Side-chain swaps in a minibinder against a Spirochaetota nucleotidyltransferase domain protein

The target was a polymerase beta nucleotidyltransferase domain-containing protein from a Spirochaetota bacterium, and the sequence used may represent a single domain of it.

Target sequence: MSVDFGVDMKKVREFLKGKTEKRRLLLDERYERACRDFESIAGRVADELNPVRIYQWGSLLDRRRFSEISDIDIAVEGLNGPEEYFRTVGIAMDISSLPVDVVEMEKIPSDIADRIRKKGRIVYERKDQ

Its site comprised one face of a helix together with neighbouring strand and loop residues, and the starting design was a 63-residue minibinder that laid two helices against this surface.

Starting sequence: MRSEEKRLLKRQIRKLKKYLRRTEEYLEEGPSPPLEKEYNKIKSVYHEKRRILRERFDDDDDD

Predicted structure:
Amino acid sequence: MSVDFGVDMKKVREFLKGKTEKRRLLLDERYERACRDFESIAGRVADELNPVRIYQWGSLLDRRRFSEISDIDIAVEGLNGPEEYFRTVGIAMDISSLPVDVVEMEKIPSDIADRIRKKGRIVYERKDQ
Amino acid sequence: MRSEEKRLLKRQIRKLKKYLRRTEEYLEEGPSPPLEKEYNKIKSVYHEKRRILRERFDDDDDD
Repeated sequence: MSVDFGVDMKKVREFLKGKTEKRRLLLDERYERACRDFESIAGRVADELNPVRIYQWGSLLDRRRFSEISDIDIAVEGLNGPEEYFRTVGIAMDISSLPVDVVEMEKIPSDIADRIRKKGRIVYERKDQ
Repeated sequence: MRSEEKRLLKRQIRKLKKYLRRTEEYLEEGPSPPLEKEYNKIKSVYHEKRRILRERFDDDDDD
């Protein structure tokens, strides 16, 4: 289009506004699905593996932080060896078709772990025995 | 929305590939039937998503 200002700019703005609203609605649906999937994953991991703690962190904590490229971020504390870690990954894949990032609190850099403890949400905590 | 679906799919594939490499590293240290089970599951999903990328988005990138 050689004359952009000759185009009806009101119609162009209305088209872009509609596209933005459609994108927002789809992102809201994905966020809600991600939250449901997170809760299901955490519940299954708690039941099957009984780790010390499970944390929610990252963009699921706040809808405004969630984007098209957001993972379901889950941090787990107190898994026994790589078999339990990858069992956690397998549980996540059984439940969700969204990208899931499983981290172990003991193996990530300490500053990242500290941020998760401070800003994250504990969703499961093993009762002391 | 199609370009966003493709980006999400590629992100999933990259994450699955990373998981595959990590499980392979552990399996090199010794056999573990529980880990082999999860590895095979991850591998099956990875190949399925690679197939979708090629068929729906005409993208045959194998990085």

The target's helix presented Tyr85, Phe86, Val89 and Met93, bordered by the charged Glu83, Arg87 and Asp94. Further along the site lay the loop residues Glu68, Ile69, Asp71 and Pro99. All structures and outcomes described here were computed, and none was measured experimentally. In each round a script made one or two swaps in the template, the best design up to that point, and the variant was compared with it.

The first round changed Thr23 to Met in the binder's first helix, where the threonine lay against the target's Phe86. This swap was predicted to boost binding. Methionine met the same ring, and its longer, flexible, nonpolar side chain probably covered it better than a short polar one could. Elsewhere, the binder's Lys15 gained a hydrogen bond to the target's backbone at Val100, while its Tyr19 lost hydrogen bonds to the same strand. The variant became the template.

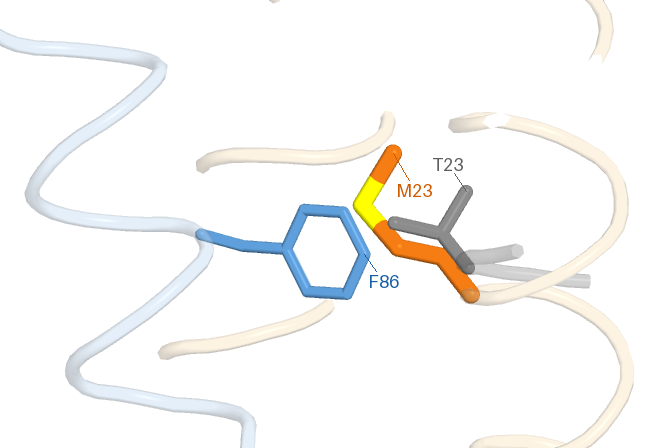
Thr23 to Met beside the target's Phe86, with the old side chain in gray, the new one in orange and target residues in blue. In every panel, a dashed line is a polar contact in that particular model; only those that persist from model to model count as bonds in the text.

The second round combined Arg11 to Met with Tyr19 to Phe. The arginine had formed a hydrogen bond to the target's Ile69 backbone and a salt bridge with Asp71, while the tyrosine rested on Tyr85, Phe86 and Val89. Together the swaps were predicted to diminish binding greatly, and neither was kept. Phe19 preserved the ring contacts, but Met11 found no stable partner. Losing the arginine's polar bonds was the likelier cause, although the missing tyrosine hydroxyl may have contributed.

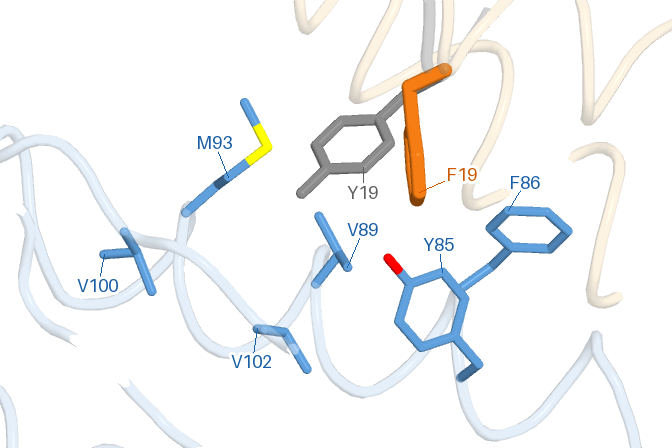
Tyr19 to Phe among the target's Tyr85, Phe86, Val89, Met93, Val100 and Val102.

Next came Leu8 to Trp and Arg11 to Phe. The leucine had touched the target's Pro99, near the arginine's bonds to Ile69 and Asp71. A large drop in binding was predicted, so the template stood. Trp8 spread across the target's Arg30, Glu68 to Ser70, Leu98 and Pro99, and Phe11 lay against Ile69, Asp71 and Pro99. This broader contact apparently could not make up for the lost polar bonds, or the rings were too bulky for the loops.

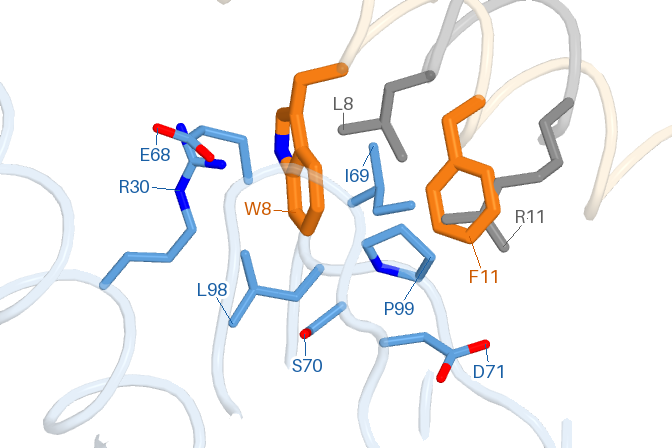
Leu8 to Trp and Arg11 to Phe with the target's Arg30, Glu68, Ile69, Asp71 and Pro99.

Round four paired Tyr19 to Arg with Lys41 to Glu. Tyr19 had sat on the target's Tyr85, Phe86 and Val89, and Lys41, in the second helix, had bridged to Asp94 while lying near the like-charged Arg87. The pair was predicted to diminish binding severely and was discarded. The variant could not be placed reliably on the target, leaving its contacts unknown. A charge on the hydrophobic patch and an acid facing Asp94 were both plausible liabilities.

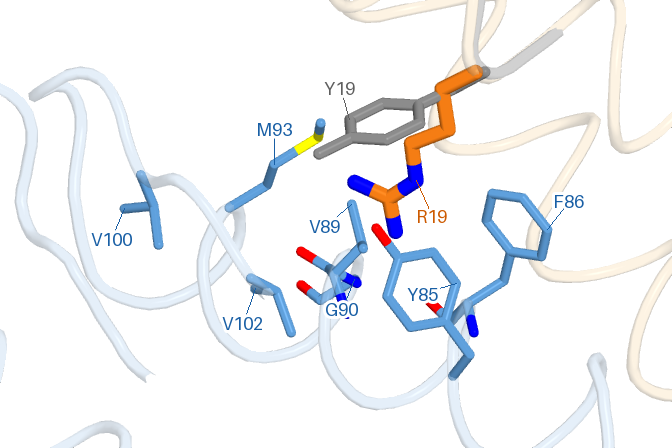
Tyr19 to Arg, overlaid on the template's pose, near the target's Tyr85, Phe86, Val89 and Met93.

In round five, Ser32 to Thr altered the loop between the binder's helices, where the serine was hydrogen-bonded to the target's Glu83. Predicted binding fell sharply, and serine stayed. Threonine made the same hydrogen bond, so the local contacts did not explain the result. Its extra methyl group may have shifted the loop and helices, since the binder's Tyr19 lost touch with the target's Phe86.

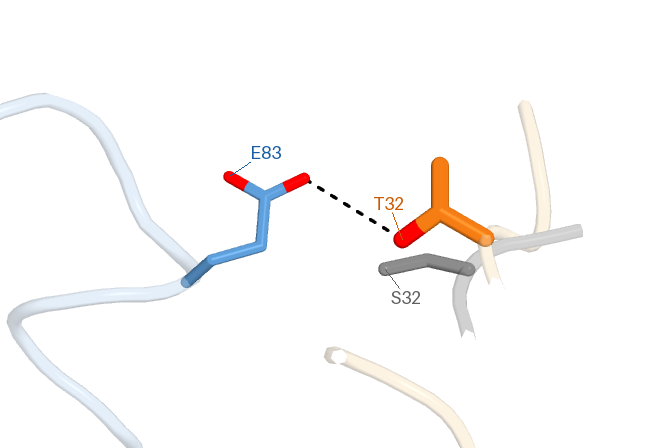
Ser32 to Thr beside the target's Glu83.

Round six introduced Glu4 to Ala and Leu8 to Val. The glutamate had been close to another acid, the target's Glu68, and the leucine had contacted Pro99. These swaps were predicted to boost binding, and both entered the template alongside Met23. Ala4 only grazed Glu68 and Ile69, Val8 met both Ile69 and Pro99, and the binder's Lys15 gained a salt bridge with the target's Asp101. Relief of charge repulsion and a closer fit may each have helped, but their effects were not separated.

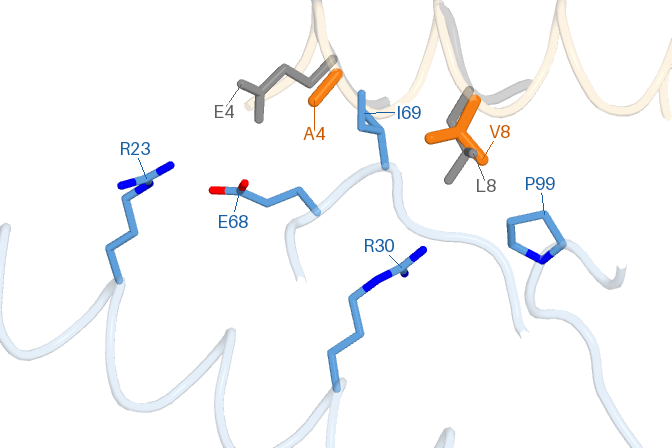
Glu4 to Ala and Leu8 to Val near the target's Arg30, Glu68, Ile69 and Pro99.

The seventh swap was Glu38 to Tyr, in the second helix. The glutamate had lain along the target's Phe86 and Arg87 and formed a salt bridge with the latter. Tyrosine was predicted to diminish binding substantially and was not retained. It still touched Arg87, but had neither the salt bridge nor the Phe86 contact. A neutral ring seemed a poor substitute for an acid beside this positive charge.

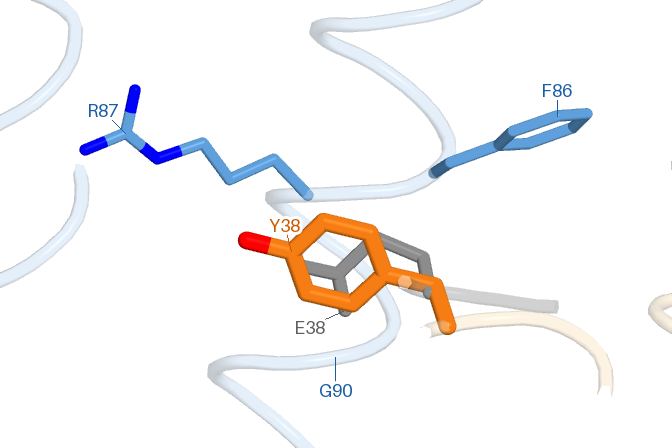
Glu38 to Tyr with the target's Phe86, Arg87 and Gly90.

Gln12 to Ile followed, at a first-helix position that touched the target's Pro99. The prediction was for diminished binding, which left glutamine in place. Isoleucine also touched Pro99, and no change in contacts accounted for the decline. Added hydrophobicity alone did not appear to pay here.

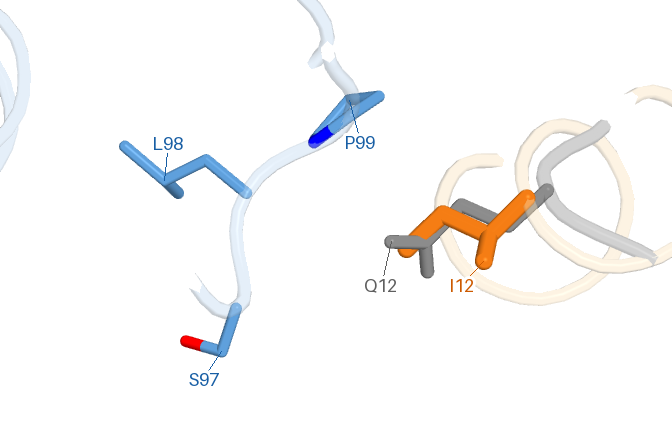
Gln12 to Ile beside the target's Ser97, Leu98 and Pro99.

Round nine made two swaps, Val8 to Tyr and Leu35 to Val. Val8 had contacted the target's Ile69 and Pro99, and Leu35, in the second helix, Glu83 and Phe86. The combination was predicted to diminish binding and was set aside. Tyr8 reached Arg30 and hydrogen-bonded to the backbone of Ser67 and Glu68, but left Ile69. Val35 kept the leucine's partners, while the binder's Tyr19 came away from the target's Tyr85 and Phe86. Either swap could have disturbed the seating of the helices.

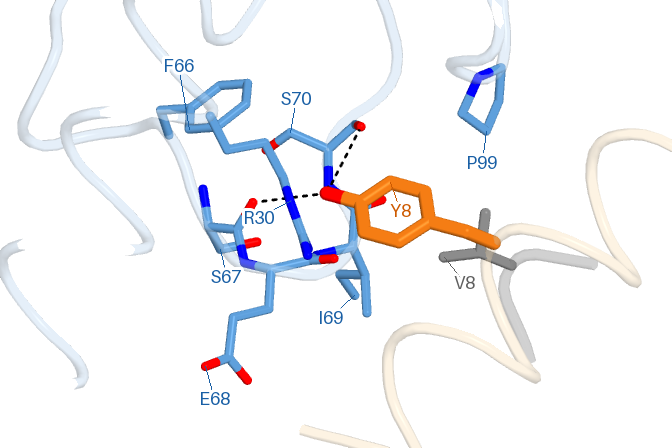
Val8 to Tyr among the target's Arg30, Ser67, Glu68, Ile69 and Pro99.

The tenth round tested Arg11 to Lys, replacing the side chain that bonded to the target's Ile69 backbone and Asp71. Predicted binding was essentially unchanged, and the template kept its arginine. Lysine reproduced both interactions. Taken with the methionine and phenylalanine variants, this suggested that the position needed a positive hydrogen-bond donor, and that either basic residue would serve.

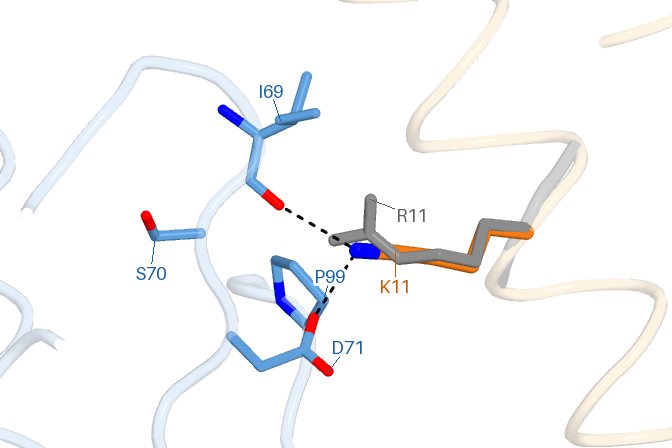
Arg11 to Lys with the target's Ile69, Ser70, Asp71 and Pro99.

In round eleven, Val8 to Met replaced the residue lying against the target's Ile69 and Pro99. On its own, this was predicted to diminish binding, and valine remained. Methionine reached only Pro99, as the original leucine had. A compact, branched side chain probably fitted best here, in keeping with the declines in the variants carrying tryptophan or tyrosine.

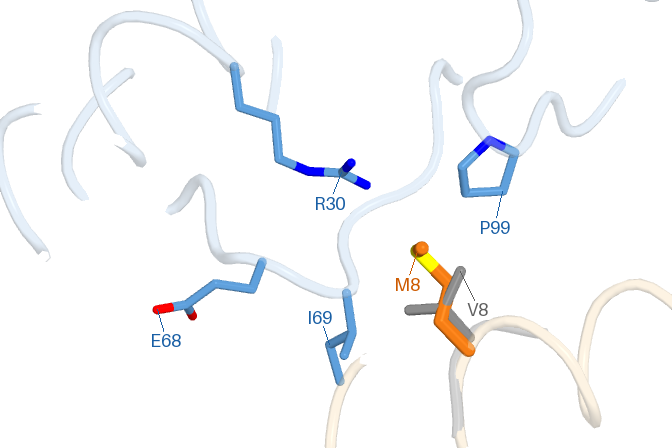
Val8 to Met near the target's Arg30, Glu68, Ile69 and Pro99.

Round twelve changed Glu38 to Arg, at the position that contacted the target's Phe86 and paired with Arg87. A steep loss of binding was predicted, and the swap was dropped. The new arginine still lay along both residues, but it set a positive charge beside Arg87, probably turning attraction into repulsion. The binder's Tyr19 and Arg22 also lost contact with the target's Phe86.

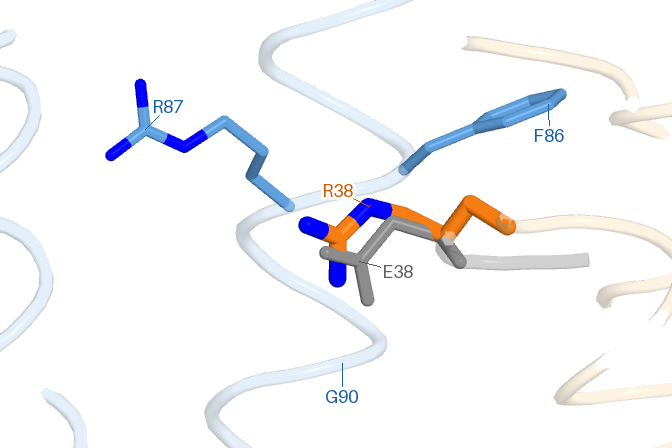
Glu38 to Arg with the target's Phe86, Arg87 and Gly90.

Glu38 to Phe, in round thirteen, replaced the same partner of the target's Phe86 and Arg87. It was predicted to diminish binding markedly, so the glutamate stayed. The ring settled on Phe86, Val89 and Gly90 and no longer met Arg87. All three replacements at this position had forfeited the salt bridge, making that the most likely common cause.

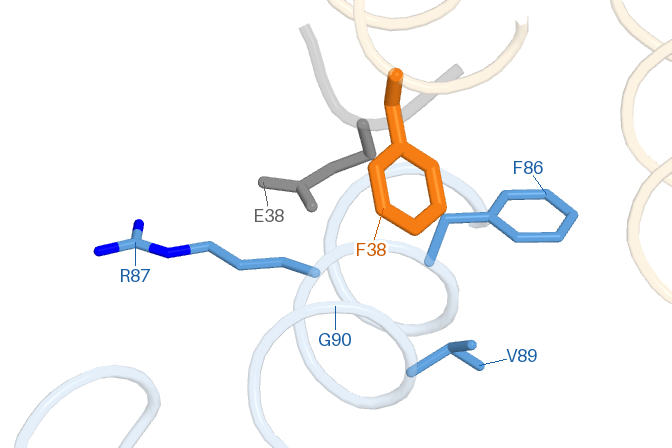
Glu38 to Phe among the target's Phe86, Arg87, Val89 and Gly90.

Round fourteen joined Tyr26 to Met with Leu35 to Tyr. Tyr26 had covered the target's Pro82 and Phe86 from the first helix, and Leu35 had met Glu83 and Phe86 from the second. Binding was predicted to be greatly diminished, and the template was unaltered. Met26 kept the same partners, whereas Tyr35 touched only Phe86. The binder's Tyr19 and Glu38 both lost Phe86, suggesting that one or both swaps had upset the arrangement around that ring.

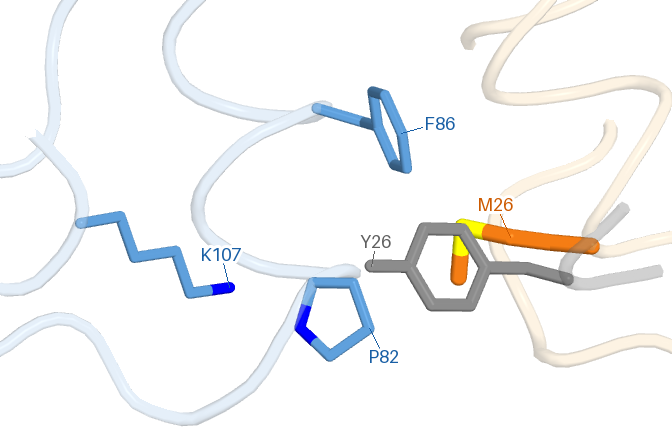
Tyr26 to Met beside the target's Pro82, Phe86 and Lys107.

The fifteenth swap, Leu35 to Lys, acted alone on the residue touching the target's Glu83 and Phe86. It was predicted to diminish binding strongly and was not carried forward. Lysine touched both residues but formed no salt bridge with Glu83, and the binder's Tyr19 and Arg22 withdrew from Phe86. Leucine's size and nonpolar shape probably helped hold this cluster together, as every variant that replaced it lost the contact between Tyr19 and Phe86.

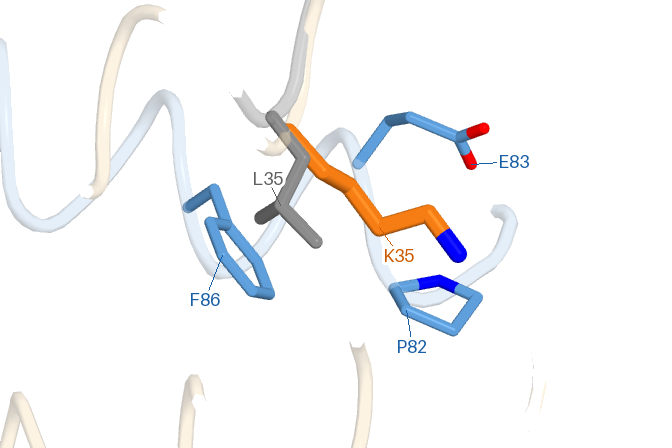
Leu35 to Lys with the target's Pro82, Glu83 and Phe86.

Round sixteen changed Arg22 to Glu, where the arginine rested against the target's Phe86. The swap made little difference to predicted binding, and the template was retained. Glutamate merely brushed the ring. That both a charge reversal and a weaker contact were tolerated suggested a peripheral role for this position.

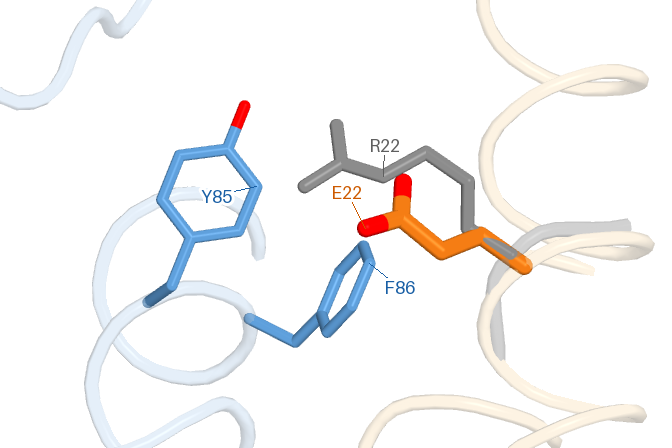
Arg22 to Glu beside the target's Tyr85 and Phe86.

Round seventeen brought Leu35 to Asn and Lys41 to His. The leucine had contacted the target's Glu83 and Phe86, and the lysine had formed a salt bridge with Asp94, near Arg87. The pair was predicted to diminish binding by a wide margin and was rejected. Asn35 kept both contacts and added a hydrogen bond to the Glu83 backbone, while His41 made a hydrogen bond to Asp94 in place of the salt bridge. The binder's Tyr19 and Arg22 again lost Phe86. A loosened hydrophobic cluster, the lost charge pair, or both could have been responsible.

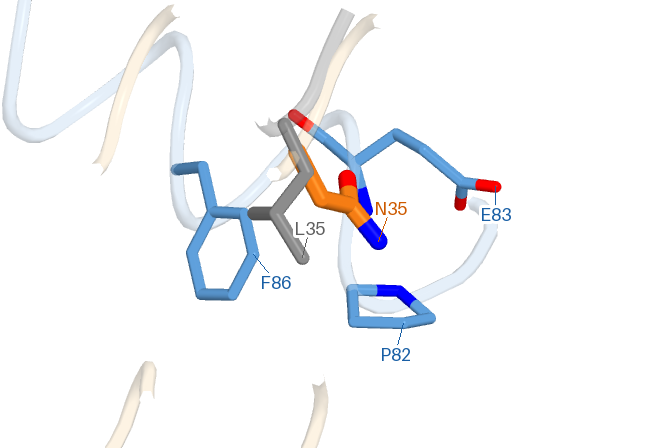
Leu35 to Asn with the target's Pro82, Glu83 and Phe86.

The best design overall was the template from round six, carrying Glu4 to Ala, Leu8 to Val and Thr23 to Met. It was predicted to bind better than the starting design, and its interface was modelled with confidence.

Final sequence: MRSAEKRVLKRQIRKLKKYLRRMEEYLEEGPSPPLEKEYNKIKSVYHEKRRILRERFDDDDDD

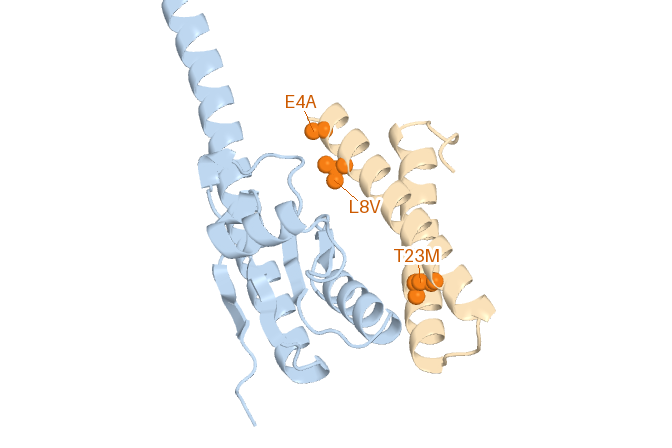
The final complex, with the target in pale blue, the binder in pale orange and the side chains that differ from the start as orange spheres.

The predictions favored a binder that enclosed the target's Phe86 with aromatic and nonpolar side chains, here Tyr19, Met23, Tyr26 and Leu35. Every variant that lost the contact between Tyr19 and that ring had lower predicted binding. The binder's Leu16, Ile42 and Val45 extended the nonpolar surface over the target's Met93, although these positions were never varied.

Around this core, the predictions favored complementary charges, most clearly an acid at binder position 38 for the target's Arg87 and arginine or lysine at position 11 for Asp71 and the Ile69 backbone. The binder's Lys15 paired with Asp71 and Asp101, and its Lys41 with Asp94, but neither was tested alone. Small side chains were preferred at the edges, with valine at position 8 against the target's Ile69 and Pro99, alanine at position 4 near Glu68 (tested only with that valine), and serine at position 32 beside Glu83. Position 22 tolerated either charge. The changes to avoid, on these predictions, were exchanging a salt bridge for a nonpolar or aromatic contact, replacing Leu35, enlarging positions 8 or 32, and putting isoleucine in place of Gln12.